The target is a DUF3990 domain-containing protein from Vibrio.

Target sequence: MSKIFYHGSDDYLPPGTKLRNCVDYEGKWGAAGFYRGLEYHRPNKFTAHKDSVFLVKELEDLEYAGGGEEYTFLVVPKGDVTKHDMYWSTKVTELMDSGFCVESDVVKEAALKYWSGEASEAPAWEYMCKEAIVLRVFDWDVDSSLIKDARTVLEQKKILRREQTLCPS

Starting binder: GSLAEEIKDFIRELKAILRHGPLSPEERQELLEYIRVVRYFLRELRGKDSEEVEELFEILRDIVRERFRRFFN

All structures and binding effects described here are computed predictions, not measurements.

## Round 1

K8R/Y40E is flagged for a possible large loss of affinity. On binder helix 1, R8 keeps the lysine's salt bridge to target E70 but loses the one to D10. On helix 2, Y40 lies against target D141, V142 and I147, while glutamate holds only V142. Adding negative charge beside an aspartate may be costly, though neither substitution is tested alone.

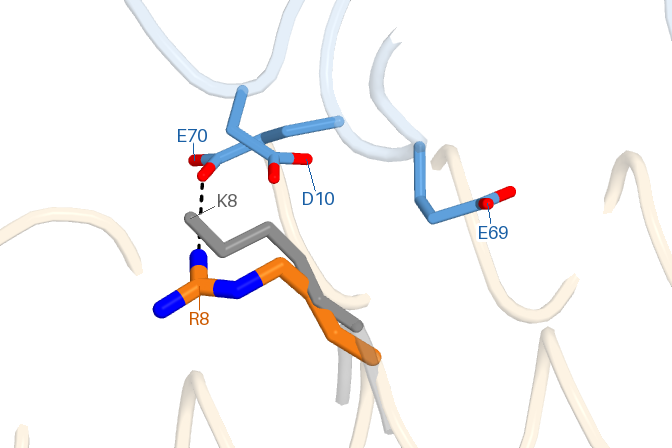
K8R beside target D10, E69 and E70, with the old side chain gray, the new one orange and target residues blue. Dashes in these pictures mark polar contacts in a single prediction; only those that persist from model to model count as bonds in the text.

## Round 2

The predicted effect of K15S/Y34I/F41W on binding is strongly negative, and the model cannot place the binder reliably. In the baseline, K15 forms a salt bridge with target E69 and a hydrogen bond to the A65 backbone. Serine is short and uncharged, making it a plausible culprit. However, the binder also trades Y34, which rests on target L146, and enlarges F41, at the edge of target I147.

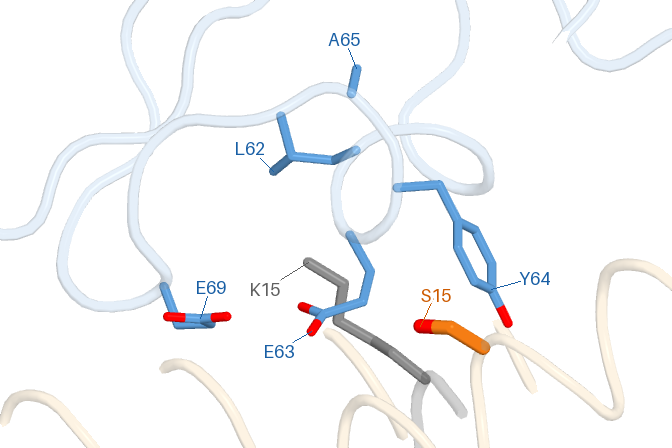
K15S with target L62, E63, Y64, A65 and E69.

## Round 3

With K8N/R19V/R43I, modelled binding drops sharply and the pose becomes uncertain. The baseline uses K8 to pair with target D10 and E70, R19 to hydrogen-bond to the target backbone at Y64 and A65, and R43 to do the same at W140. All the replacements are shorter and neutral, which probably suits this acidic surface poorly.

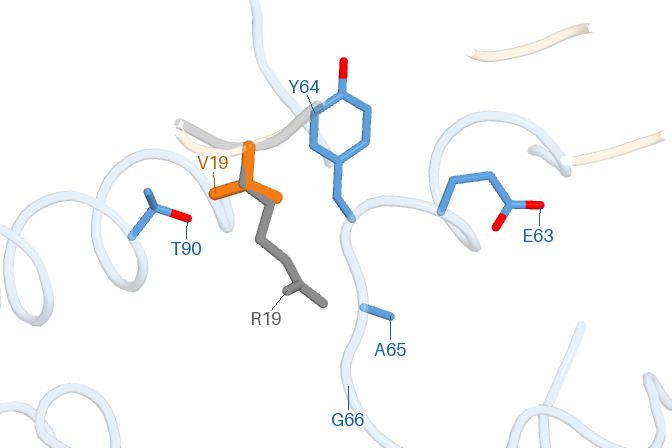
R19V laid onto the baseline pose, with target E63, Y64, A65 and T90.

## Round 4

I11L/R36I raises a flag for a possible steep fall in affinity. Binder I11 sits against target E69, which leucine only grazes, and neighboring K8 and R12 lose their packing there too. I36 still touches target W140, as arginine did. The loosening of helix 1 may matter, as may putting a hydrocarbon side chain near target E63.

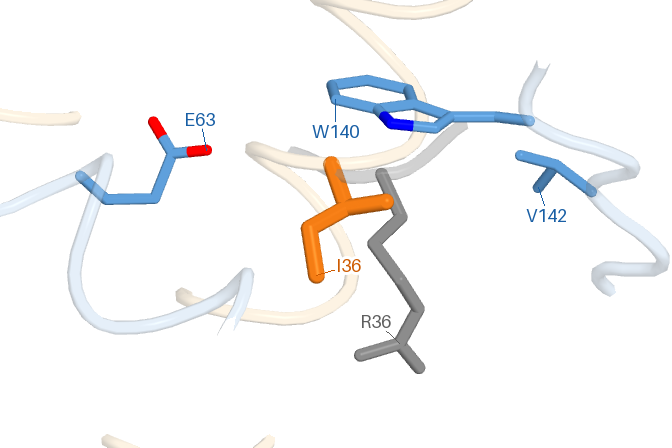
R36I with target E63, W140 and V142.

## Round 5

The computed effect of I59W/V64P is a large decline in binding. On binder helix 3, I59 fits against target A150, V153 and L154. Tryptophan shifts toward L146 and D149 and gives up L154. P64 loses the valine's contact with target L146, and proline, lacking a backbone NH, may also distort the helix.

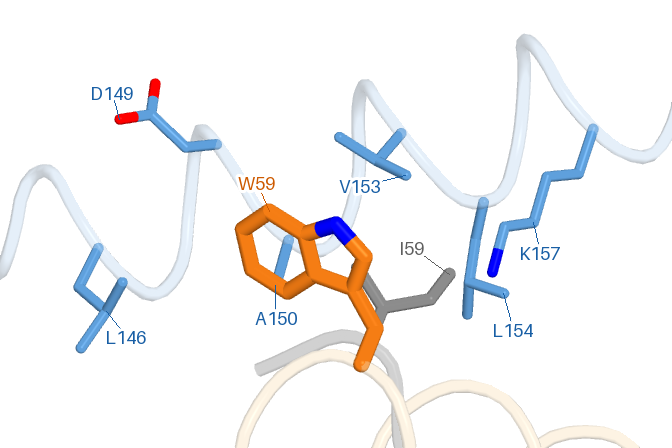
I59W among target L146, D149, A150, V153, L154 and K157.

## Round 6

Trying L18W/Y34W/V64L lowers predicted binding a great deal. Binder L18 lies across target E63 and Y64, whereas tryptophan keeps Y64 and reaches A124 in place of E63. W34 and L64 both come away from target L146. Each side chain is larger, yet the fit apparently suffers.

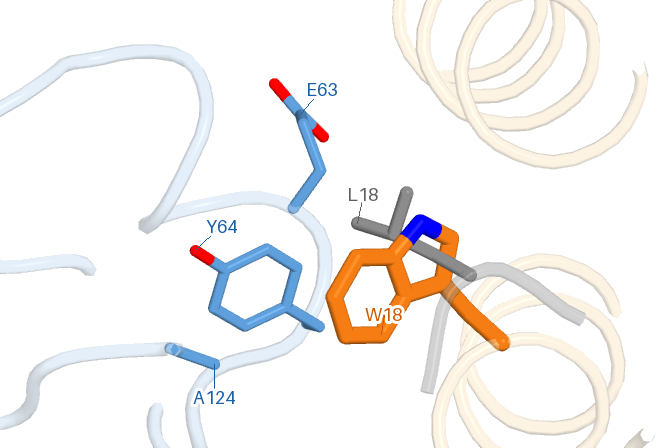
L18W with target E63, Y64 and A124.

## Round 7

The flag on R28Q/Y40H/L42A is a possible major loss of affinity. All three lie on binder helix 2. Q28 preserves the hydrogen bond to target Y64. H40 keeps only V142 of the tyrosine's partners, and A42 cannot reach target E70 as leucine did. Thinner packing along this helix is one possible explanation.

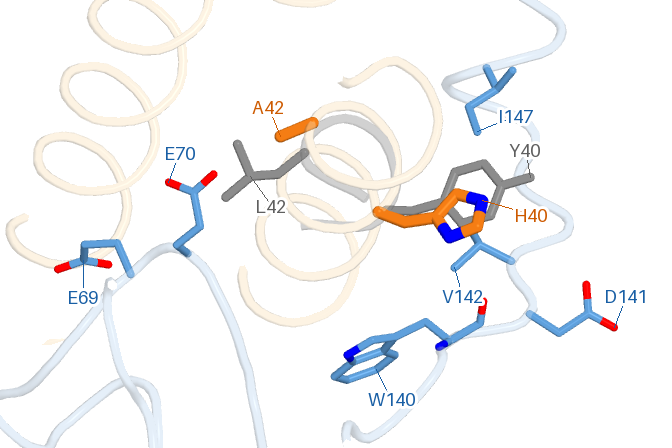
Y40H and L42A with target E69, E70, W140, D141, V142 and I147.

## Round 8

K15E/L56G has a strongly negative effect on predicted binding, and the binder adopts a different pose. Charge reversal at binder position 15 would set glutamate against target E63 and E69. Glycine strips out the leucine that rested on target A150, R151 and L154. Either could dislodge the binder. In the new pose, E15 has no lasting partner and G56 only brushes the target's N-terminus.

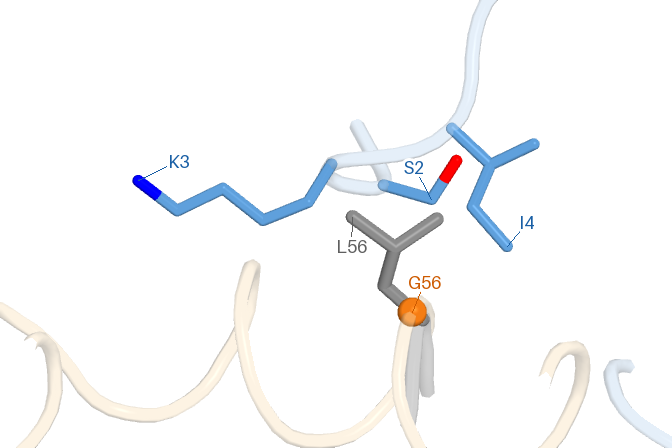
L56G near target S2, K3 and I4, with the old binder laid onto the new pose.

## Round 9

With R43K/I59A/L60E, computed binding falls far below the baseline, and no dependable pose emerges. K43 keeps the charge but may miss the arginine's hydrogen bond to the target W140 backbone. The helix 3 changes look harsher: alanine removes most of the side chain covering target A150, V153 and L154, and glutamate brings charge to hydrophobic L146.

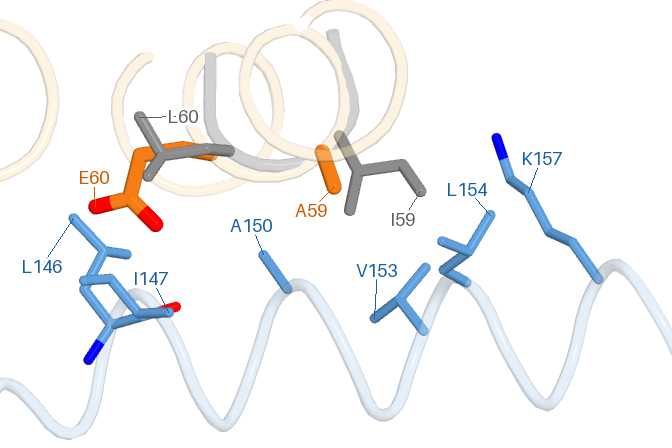
I59A and L60E laid onto the baseline pose, with target L146, I147, A150, V153, L154 and K157.

## Round 10

R36Q/I63M is flagged for a possible gain in affinity, and it becomes the baseline. Binder Q36 still lies on target W140, and M63 meets the same target L146, D149 and A150 as isoleucine. Flexible methionine might settle more comfortably there, but the contacts do not explain the gain. Some even disappear, including the hydrogen bond from binder E33 to target S144.

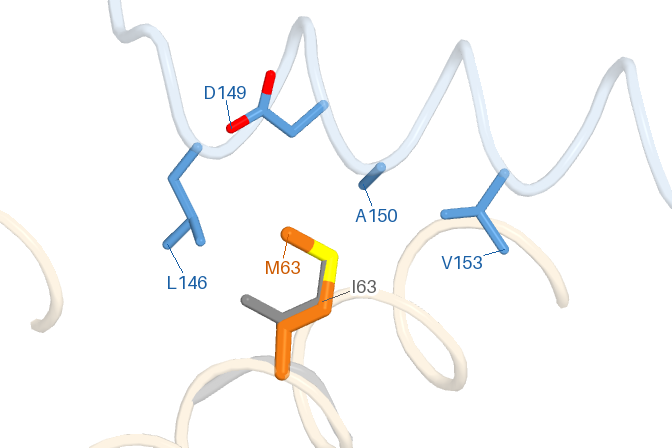
I63M with target L146, D149, A150 and V153.

## Round 11

The modelled effect of L18R/R28N/Q36L on binding is heavily negative, leaving the pose unresolved. Binder position 18 puts a charge where leucine covered target E63 and Y64, and N28 may be too short to hydrogen-bond to Y64. L36, like isoleucine earlier, offers no polar group beside target W140 and E63.

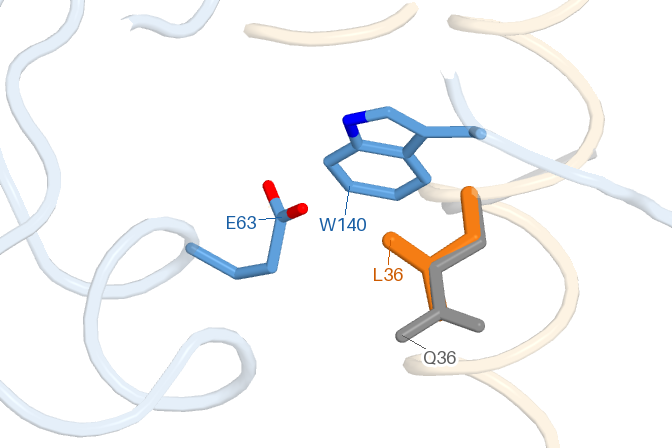
Q36L laid onto the baseline pose, with target E63 and W140.

## Round 12

Trying I11R/L18N/Y40H sends predicted binding down steeply, with no trustworthy placement of the binder. Polar residues replace I11, against target E69, and L18, against E63 and Y64. Histidine replaces the tyrosine on target V142 and I147. Helix 1 may need hydrocarbon packing even against glutamates, whose side chains have nonpolar stems.

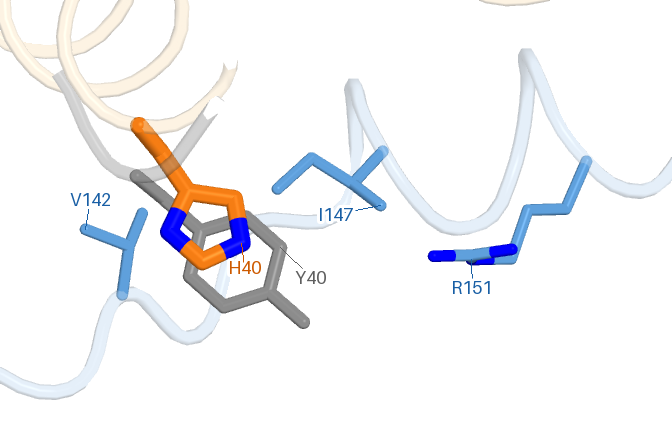
Y40H with target V142, I147 and R151.

## Round 13

L18I/Q29G/Q36E is flagged as likely to leave affinity about the same, and the baseline stays. Binder I18 keeps target Y64 while letting go of E63, and G29 gives up only a marginal contact with target E60. E36 holds target W140 and adds V142. Unless the effects cancel, a similar hydrophobe at 18 and an acid at 36 seem tolerated.

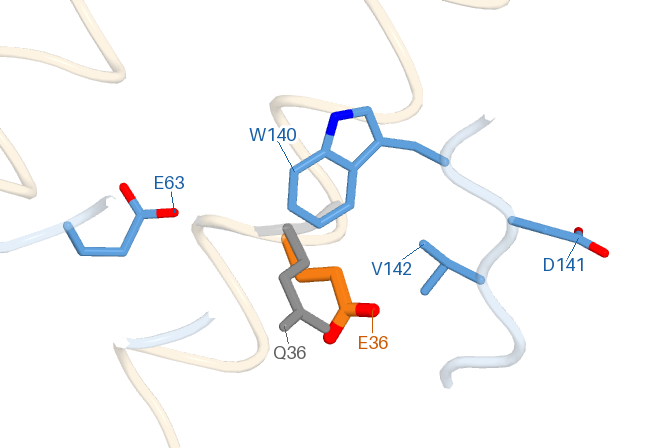
Q36E with target E63, W140, D141 and V142.

## Round 14

The predicted effect of Y34N/Y40Q/G47K on binding is positive, and all three are carried forward. Binder N34 stays on target L146, and K47 has no persistent partner in this model. Q40 exchanges packing on target V142 and I147 for a hydrogen bond to the V142 backbone, which neither glutamate nor histidine made in rounds 1 and 7. Binder Q36 also gains hydrogen bonds to target E63 and W140. This polar network may underlie the improvement, though no substitution is isolated.

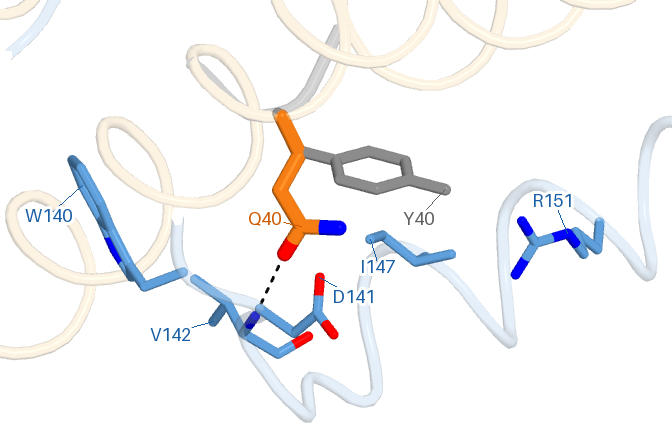
Y40Q with target W140, D141, V142, I147 and R151.

## Round 15

With H20F/F41L/L60V, modelled binding rises, giving a new baseline. Binder H20 touched target T93 and hydrogen-bonded to E94. Phenylalanine forgoes that bond and spreads across T90, T93 and E94, plausibly a better use of this helical surface. L41 just reaches target I147, while V60 keeps L146 but releases I147 and A150. Binder Q36 adds a hydrogen bond to the target L59 backbone. The credit cannot be divided.

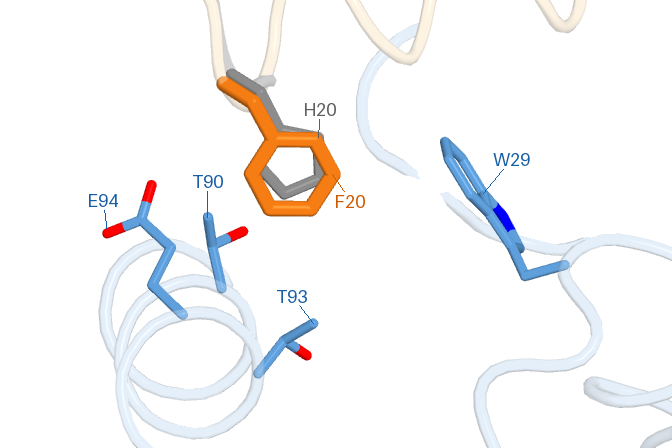
H20F with target W29, T90, T93 and E94.

## Round 16

The flag on K8R/L18A is a possible large drop in affinity. Binder R8 reproduces the lysine's contacts with target E69 and E70, but A18 loses E63 and scarcely reaches Y64. Since isoleucine also lost E63 in a neutral round, uncovering Y64 is the likelier cost. K8R was part of the decline in round 1 as well, so it remains suspect.

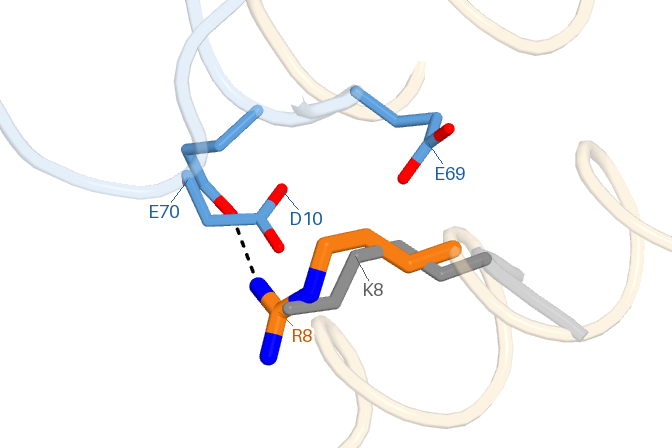
K8R with target D10, E69 and E70.

## Round 17

The computed effect of R39T/E52Q/I59F on binding is severely negative, and the pose is no longer reliable. Binder R39 ties together target E63, the E69 backbone and W140, a span threonine cannot cover. Q52 forfeits the charge that paired with target K158, and F59 brings a ring to the isoleucine's seat on target A150, V153 and L154. Any of these could contribute.

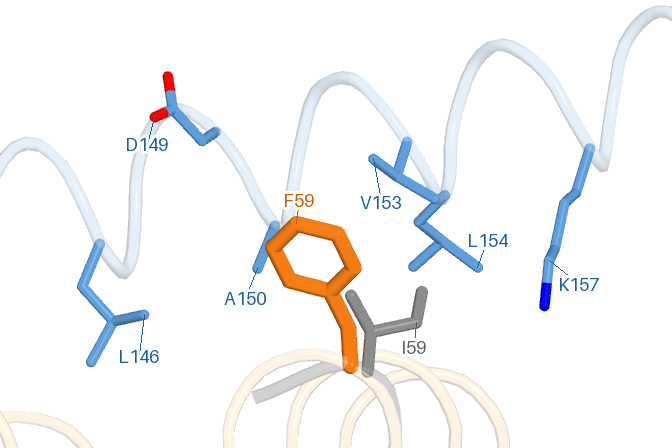
I59F laid onto the baseline pose, with target L146, D149, A150, V153, L154 and K157.

## What the target wants

The best design is the round 15 baseline, H20F/Y34N/R36Q/Y40Q/F41L/G47K/L60V/I63M. It has a confidently modelled interface and is predicted to bind far better than the starting binder.

Final binder: GSLAEEIKDFIRELKAILRFGPLSPEERQELLENIQVVRQLLRELRKKDSEEVEELFEIVRDMVRERFRRFFN

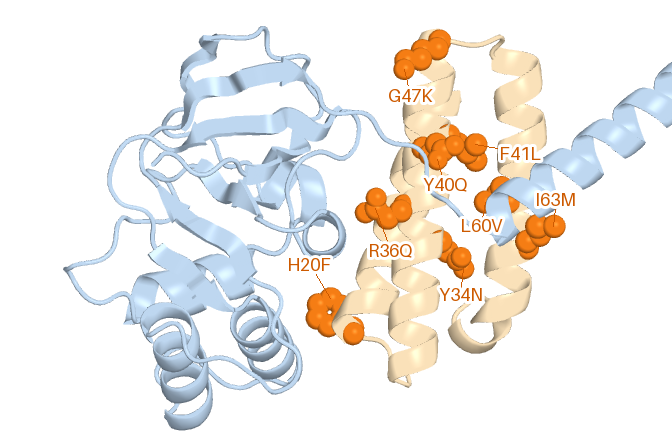
The final complex, with the target pale blue, the binder pale orange and side chains that differ from the start as orange spheres.

Because substitutions always came in groups, preferences at single positions are inferences. Facing the target's acidic D10, E63, E69 and E70, the predictions favor long basic side chains: K8, R12, K15 and R39. They favor hydrophobic packing alongside these, with I11 on target E69, leucine or isoleucine at 18 on Y64, and F20 on T90, T93 and E94.

Along the target loop from D139 to S144, the models prefer polar side chains on helix 2. Q36, Q40 and R43 supply hydrogen bonds, several to the target backbone, while R46 and K47 pair with D139 in the final model.

The target helix bearing L146, A150, V153 and L154 is best matched by moderately sized hydrophobes at binder L56, I59, V60, M63 and V64. At its far end, binder E52 and E55 meet target K158 and R161.

The predictions argue against shortening or reversing the basic residues, moving position 18 far from leucine, and placing hydrophobes at 36 or histidine or glutamate at 40. On the binding face of helix 3, they disfavor aromatic bulk, added charge, proline, and truncation to alanine or glycine.